User: The target is a Eubacteriales protein of the ribosomal L7Ae/L30e/S12e/Gadd45 family, or possibly one domain of it: MGFDAAVQEMTAPKSKAAGIILAADVSPKTEKEICFHAEKCGTPVVHGDFTMDDAKDAVGKRTGIFLVLDAGLYGSITKHISGSRD

The starting design is a 94-residue minibinder: DDSSLVENAVRAFALALYLLLMGGYKGYSVEDMKEIIIDLLKEFEKTGGVSKEVREAVDEFLKALESGEIKDKEEVKRLVKRFIRALKELIERQ

The predicted pose of the binder on its target:
Amino acid sequence: MGFDAAVQEMTAPKSKAAGIILAADVSPKTEKEICFHAEKCGTPVVHGDFTMDDAKDAVGKRTGIFLVLDAGLYGSITKHISGSRD
Amino acid sequence: DDSSLVENAVRAFALALYLLLMGGYKGYSVEDMKEIIIDLLKEFEKTGGVSKEVREAVDEFLKALESGEIKDKEEVKRLVKRFIRALKELIERQ
Repeated sequence: MGFDAAVQEMTAPKSKAAGIILAADVSPKTEKEICFHAEKCGTPVVHGDFTMDDAKDAVGKRTGIFLVLDAGLYGSITKHISGSRD
Repeated sequence: DDSSLVENAVRAFALALYLLLMGGYKGYSVEDMKEIIIDLLKEFEKTGGVSKEVREAVDEFLKALESGEIKDKEEVKRLVKRFIRALKELIERQ
């Protein structure tokens, strides 16, 4: 999902945003802006060890921002594939 | 709405499985991979609005993982790819 769509969902009054997973190669500007909005909304962010090209192979489109709407699924995914970047 | 939530869950699930295949081989046994996939499948099934056909596909995948026929990581990879393809086709029809 694109940057604008992710921000729109996170900030919606009835947001179901459970958390975000970011590709490793998103631009520093995109990362900073997504993290800013996520922090304000209380939405957790996890940095993955995948590229946007990997995302294209997995889901059919090149994207660096995965906003997950199911909290249980987000927890399970991040538990097993989490790669933290400091 | 429920169809939007299901599509989001499918994309997140496909990403997780793909990443397991591509970056998760380090230090994972076949049994570790099966456990992770089963955990993800169970969480996916809790997503609201999952159709009977999707649920049946998930159950079939769980049965295949538990059959004991899986010998190595390449078999796990093939099963995951087959399942993701089947799941995408089922959702496209709905």

Where do they meet?

Model: The binder's first helix lies across target Phe50, the helical stretch from Asp54 to Val59, and the strand from Phe66 to Val68. Its second helix meets the target helix running from Gly72 to Ile81. Every structure and outcome here is computed, and none is measured. Each trial is compared with the template, the best design so far.

User: Trial 1 is p.Ala12Lys + p.Lys88Ile. Ala12, in the first helix, rests against target Val68. Lys88, in the fourth, hydrogen-bonds to the backbone of target Ala58.

Model: The pair is predicted to be severely damaging, and no reliable complex emerges. Lysine may be too long and charged to sit beside that valine, while isoleucine cannot make the side-chain hydrogen bond. Either could be responsible.

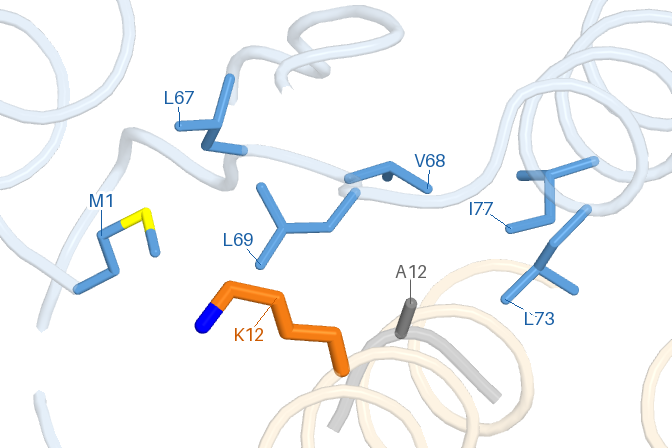
Binder p.Ala12Lys near target Val68, Leu73 and Ile77, with the old side chain gray, the new one orange and target residues blue. These views use one predicted model apiece and draw its polar contacts as dashes; the text goes by what most predictions agree on, which may be fewer bonds.

User: Trial 2 is p.Arg11Lys + p.Ala12Lys. Arg11 grazes target Val59 and Phe66, and Ala12 meets target Val68.

Model: This scores far below the template, with no dependable placement. Lys12 recurs and the other change conserves charge, so suspicion falls on position 12.

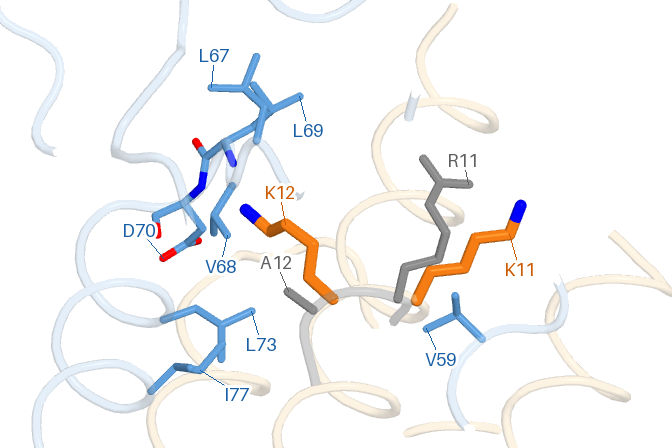
Binder p.Arg11Lys + p.Ala12Lys, overlaid on the template's pose, near target Val59 and Val68.

User: Trial 3 is p.Leu19Val + p.Thr47Ala. Leu19, in the first helix, contacts target Phe50 and Ile81. Thr47, in a loop, brushes target Asp70.

Model: The design is more likely to bind, by the model, and becomes the template. Val19 keeps both partners, and Ala47 settles against Asp70. Smaller side chains may allow a closer fit, though the credit cannot be divided.

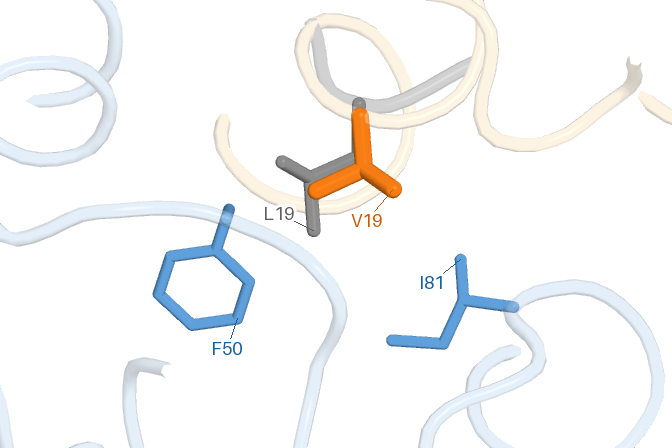
Binder p.Leu19Val beside target Phe50 and Ile81.

User: Trial 4 is p.Asn8Phe + p.Ala9Leu, both in the first helix. Asn8 hydrogen-bonds to the backbone of target Leu67 and Leu69, while Ala9 just reaches target Leu73.

Model: It scores far lower, and the binder's position is uncertain. Phenylalanine has no polar group to pair with that backbone, which may matter more than any added hydrophobic surface.

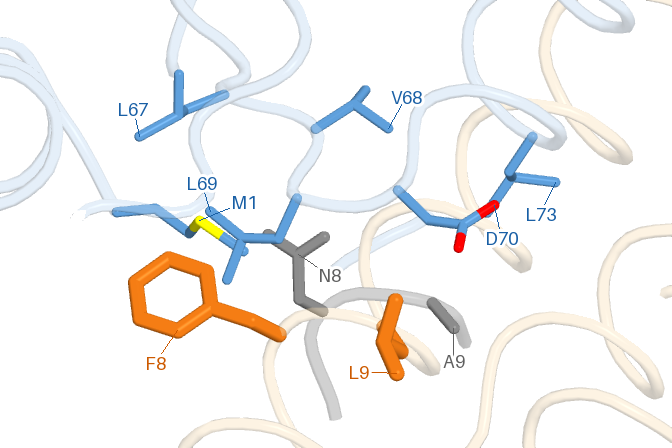
Binder p.Asn8Phe + p.Ala9Leu near target Leu67, Leu69 and Leu73.

User: Trial 5 is p.Tyr25Lys + p.Glu43Asp. Loop residue Tyr25 has no consistent partner. Glu43, in the second helix, touches target Gly72, Leu73 and Ser76, close to the like-charged Asp70.

Model: Both are predicted to be tolerated, with no real gain, so the template stays. Lys25 remains unengaged. Asp43 keeps the packing, avoids Asp70 and hydrogen-bonds to Ser76, while binder Asp39 loses its bond to that serine. Binder Leu20 also reaches target His80. The gains and losses may cancel.

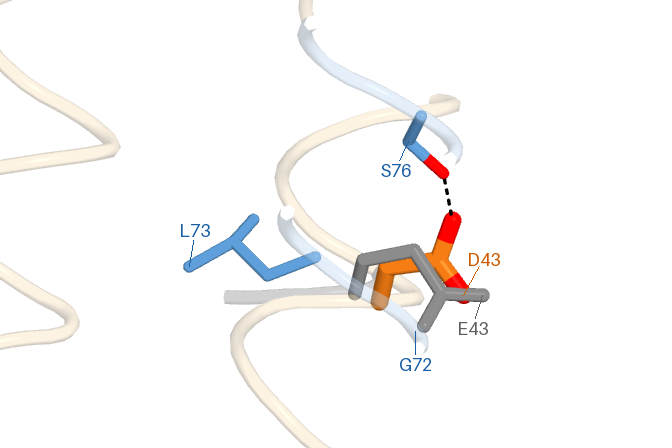
Binder p.Glu43Asp beside target Gly72, Leu73 and Ser76.

User: Trial 6 is p.Asn8Phe + p.Ile36Ala. Asn8 bonds to the target backbone, and Ile36, in the second helix, leans on target His80.

Model: By the model, binding is much less likely, and no clear pose forms. Phe8 is shared with trial 4, pointing toward the missing hydrogen bonds and leaving Ala36's effect unknown.

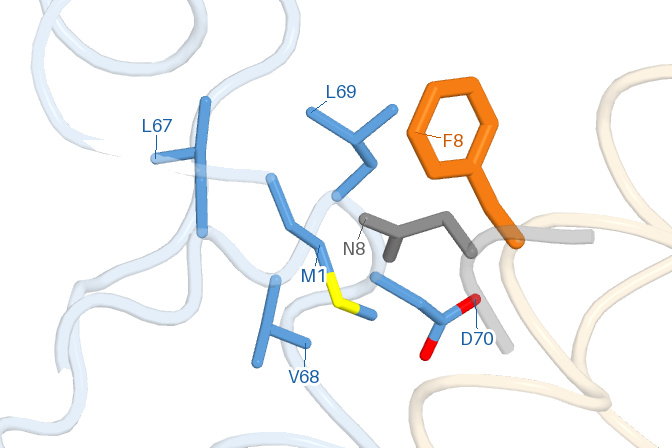
Binder p.Asn8Phe near target Leu67, Val68 and Leu69.

User: Trial 7 is p.Ala12Gly + p.Phe44Met. Ala12 contacts target Val68, and Phe44, in the second helix, skims target Leu73.

Model: These are predicted to be very damaging, leaving the complex unresolved. Glycine removes the methyl group facing Val68 and tends to loosen helices. Alanine may therefore be a close fit, although Met44 could contribute to the loss.

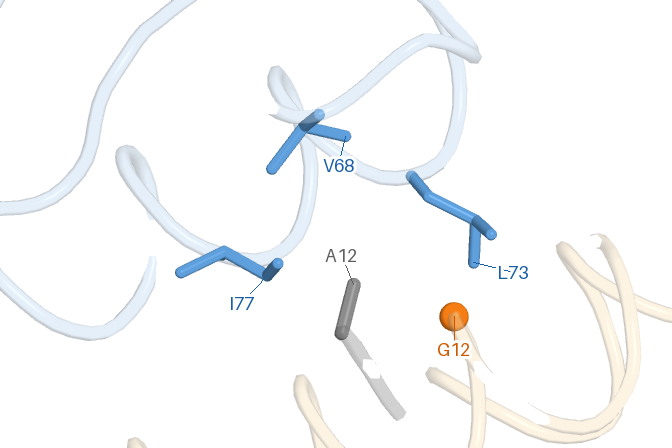
Binder p.Ala12Gly near target Val68, Leu73 and Ile77.

User: Trial 8 is p.Arg11Tyr + p.Leu15Ile, in the first helix. Arg11 now touches target Met1 and Val59, and Leu15 lies against target Phe50 and Phe66.

Model: The variant scores far below the template. Tyr11 keeps only Val59, while Ile15 retains both phenylalanines and adds target Ala55 and Val59. Elsewhere, binder Leu20 gains target His80 and Ile81, and binder Lys88 bonds to Val59's backbone. These contacts do not explain the drop.

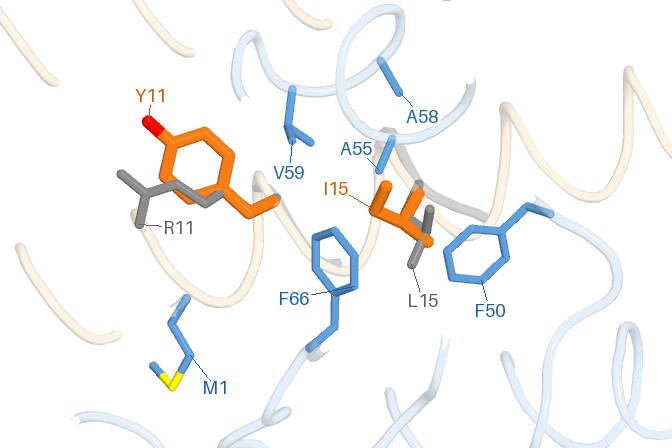
Binder p.Arg11Tyr + p.Leu15Ile near target Met1, Phe50, Val59 and Phe66.

User: Trial 9 is p.Ile36Phe + p.Ile91Tyr. Ile36 touches target His80. Ile91, in the fourth helix, has no lasting target contact.

Model: Binding becomes far less likely in the model, with no trustworthy arrangement. Phenylalanine might crowd His80, or tyrosine might disturb the binder's own fold.

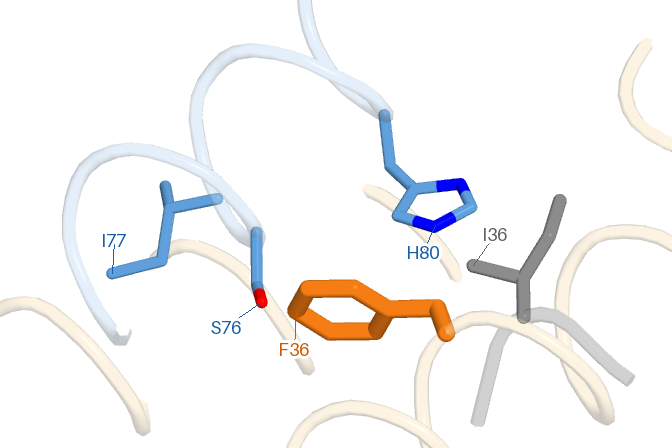
Binder p.Ile36Phe near target Ser76, Ile77 and His80.

User: Trial 10 is p.Leu40Glu + p.Lys88Tyr. Leu40, in the second helix, covers target Ser76, Ile77 and His80. Lys88 now rests on target Val59.

Model: The predicted damage is large, and the binder finds no settled position. Burying a carboxylate against Ile77 would probably be costly, though Tyr88 may also hurt.

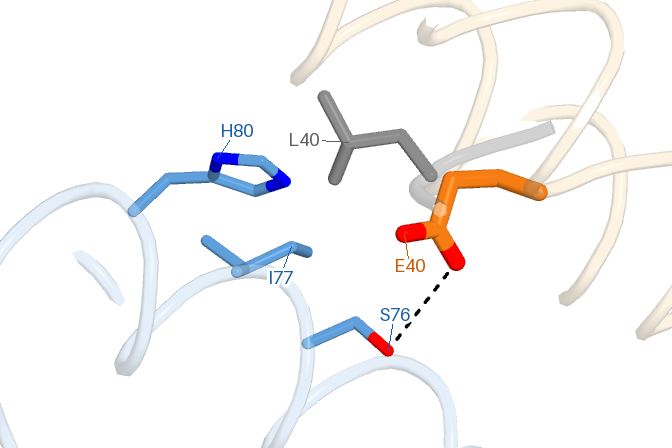
Binder p.Leu40Glu near target Ser76, Ile77 and His80.

User: Trial 11 is p.Leu15Met + p.Glu43Leu. Leu15 meets target Phe50 and Phe66, and Glu43 meets target Gly72, Leu73 and Ser76.

Model: This scores much lower and yields no convincing complex. The phenylalanines may prefer leucine's shape, since isoleucine also accompanies a loss. Alternatively, position 43 may need a polar group, which the tolerated aspartate supplies.

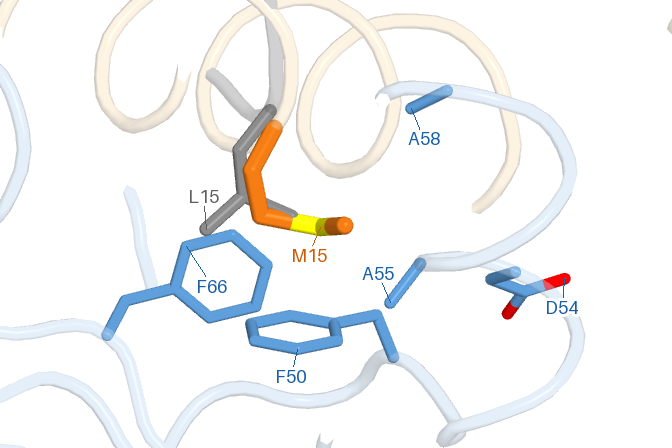
Binder p.Leu15Met near target Phe50, Ala58 and Phe66.

User: Trial 12 is p.Asn8Tyr + p.Lys88Asn. Asn8 bonds to the backbone of target Leu67 and Leu69, and Lys88 touches target Val59.

Model: The design is much less likely to bind, by the model. Tyr8 still touches Leu69 but makes no backbone hydrogen bonds, and Asn88 only grazes target Ala58. Packing alone seems a poor substitute for asparagine's amide at position 8, though the change at 88 confounds this.

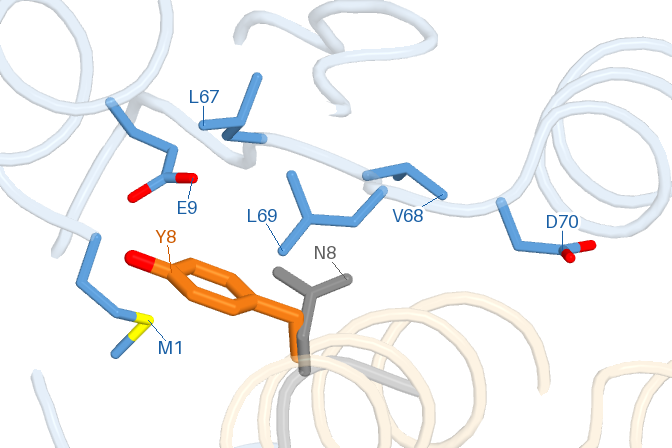
Binder p.Asn8Tyr near target Leu67, Val68 and Leu69.

User: Trial 13 is p.Ala16Gly + p.Asp39Glu. Binder Ala16, in the first helix, contacts target Ile77. Asp39, in the second, hydrogen-bonds to target Ser76 and His80 and forms a salt bridge with Lys79.

Model: It scores about level with the template, which is retained. Gly16 hardly reaches Ile77. Glu39 loses the His80 bond but keeps Ser76 and Lys79, so the conserved charge may suffice. Binder Phe44 gains target Leu73, while binder Leu40 leaves His80 and Glu43 leaves Ser76.

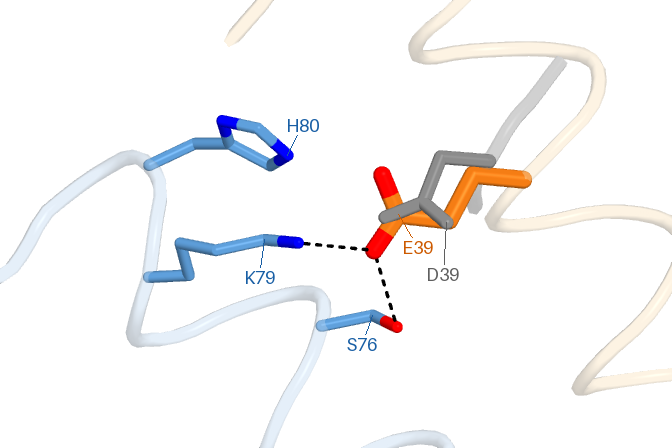
Binder p.Asp39Glu beside target Ser76, Lys79 and His80.

User: Trial 14 is p.Asn8Ile + p.Asp39Tyr. Asn8 bonds to the target backbone, and Asp39 engages target Ser76, Lys79 and His80.

Model: The pair is predicted to be highly damaging, with no credible docking. Isoleucine cannot supply the backbone bonds, nor tyrosine the salt bridge, so both helices probably lose polar anchors.

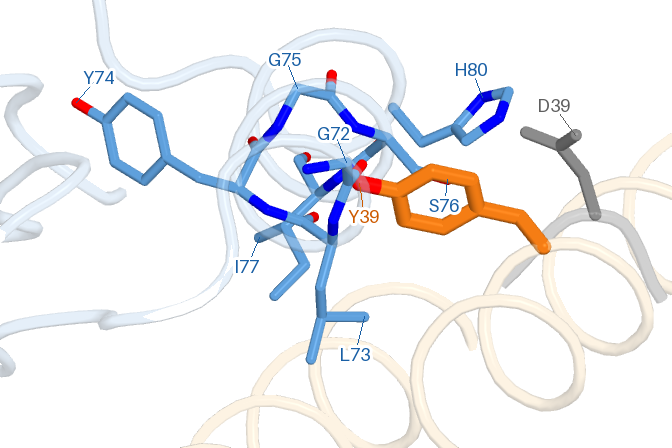
Binder p.Asp39Tyr, overlaid on the template's pose, near target Ser76, Ile77 and His80.

User: Trial 15 is p.Ala14Ile + p.Ile36Ala. Ala14, in the first helix, lightly touches target Ala58 and Val59. Ile36 contacts target His80.

Model: This is predicted to be advantageous and becomes the template. Ile14 nestles against Val59, plausibly filling a hydrophobic gap, and Ala36 still meets His80. Binder Asp39 now lies against His80 while Leu40 leaves it, and binder Leu20 gains target Ile81. Neither change is isolated, but Ala36's presence here further implicates Phe8 in trial 6.

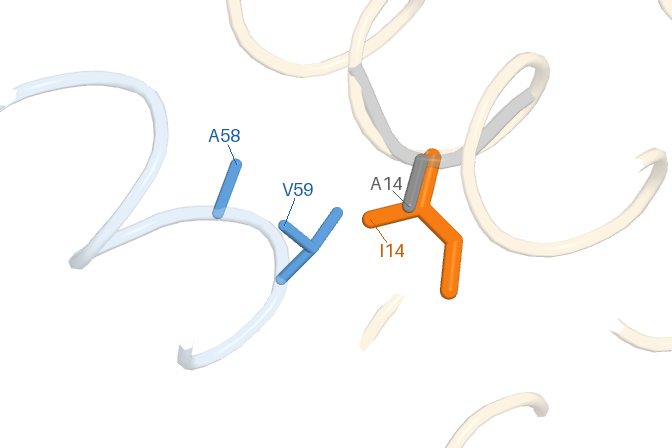
Binder p.Ala14Ile beside target Ala58 and Val59.

User: Trial 16 is p.Ala12Tyr + p.Ile14Val. Ala12 touches target Val68, and Ile14 touches target Val59.

Model: It scores far below the template, without a reliable pose. Tyrosine probably overfills the space beside Val68, consistent with an alanine-sized site, and valine may give up some contact with Val59.

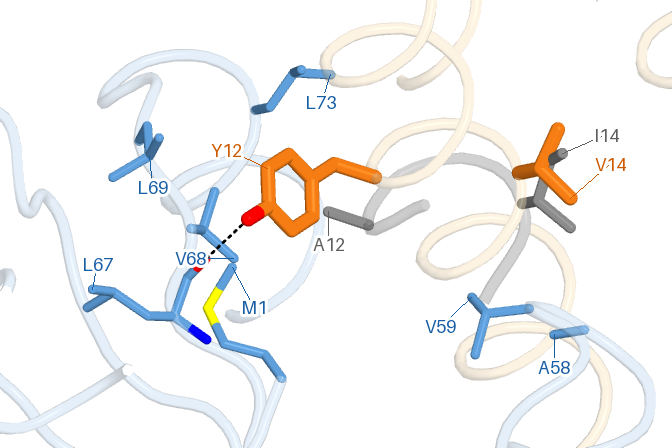
Binder p.Ala12Tyr + p.Ile14Val near target Ala58, Val59 and Val68.

User: Trial 17 is p.Phe13Leu + p.Leu40Ile. Phe13, in the first helix, grazes target Leu73. Leu40 contacts target Ser76 and Ile77.

Model: The variant scores above the template and replaces it. Leu13 brushes Ile77, and Ile40 keeps its partners while adding target His80. Binder Arg11 gains target Phe66, and binder Phe44 gains Leu73. Meanwhile, binder Asp39 loses its Ser76 bond, and Glu43 moves off Leu73 and away from target Asp70. Better hydrophobic fit and less charge repulsion could explain the pair's gain.

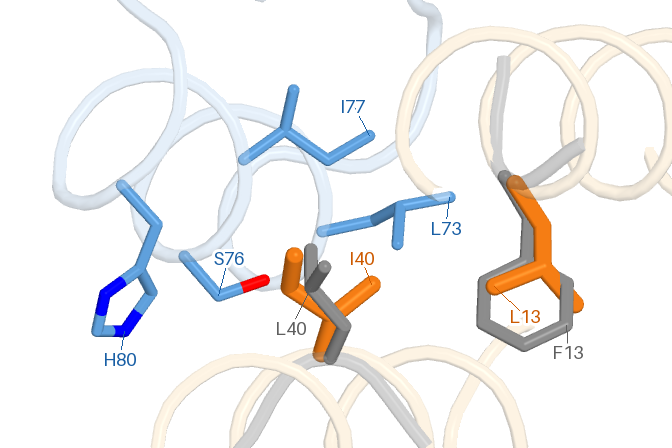
Binder p.Phe13Leu + p.Leu40Ile near target Leu73, Ser76, Ile77 and His80.

User: Which design is best overall?

Model: The one from trial 17, carrying p.Phe13Leu + p.Ala14Ile + p.Leu19Val + p.Ile36Ala + p.Leu40Ile + p.Thr47Ala. It scores far above the start, and its interface is confidently predicted.

Its sequence is: DDSSLVENAVRALILALYVLLMGGYKGYSVEDMKEAIIDILKEFEKAGGVSKEVREAVDEFLKALESGEIKDKEEVKRLVKRFIRALKELIERQ

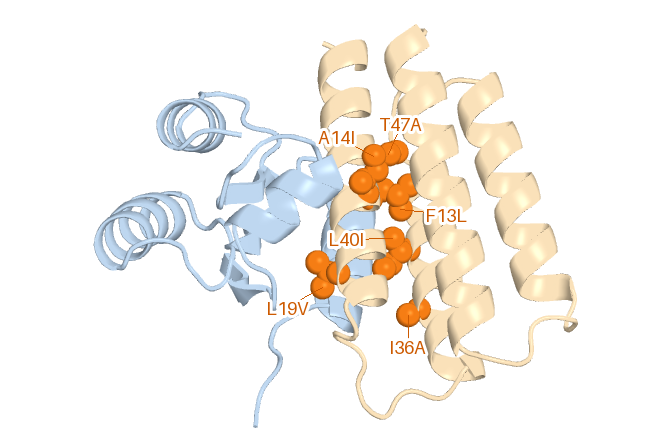
The final complex, with the target pale blue, the binder pale orange and side chains that differ from the start as orange spheres.

User: What does this target want from a binder?

Model: The predictions favor a closely fitted hydrophobic face with polar anchors, though paired changes make each position's role an inference.

On the first helix, they favor Asn8 bonding to the backbone of target Leu67 and Leu69, and the small Ala12 against target Val68. Aliphatic side chains suit the neighboring surface: Ile14 on target Ala58 and Val59, Leu15 on Phe50 and Phe66, and Val19 on Phe50 and Ile81.

On the second helix, they favor Ile40 over target Ser76, Ile77 and His80, with alanine sufficient at 36. An acid at 39 pairs with target Lys79, and either acid suits 43, beside Ser76. Lys88, which reaches the backbone of target Ala58, is worth keeping.

The predictions argue against hydrophobic or aromatic replacements at 8, larger residues or glycine at 12, and charge at 40. More tentatively, they disfavor replacing Arg11, Leu15 or Lys88, placing aromatics at 36 or 39, and putting leucine at 43.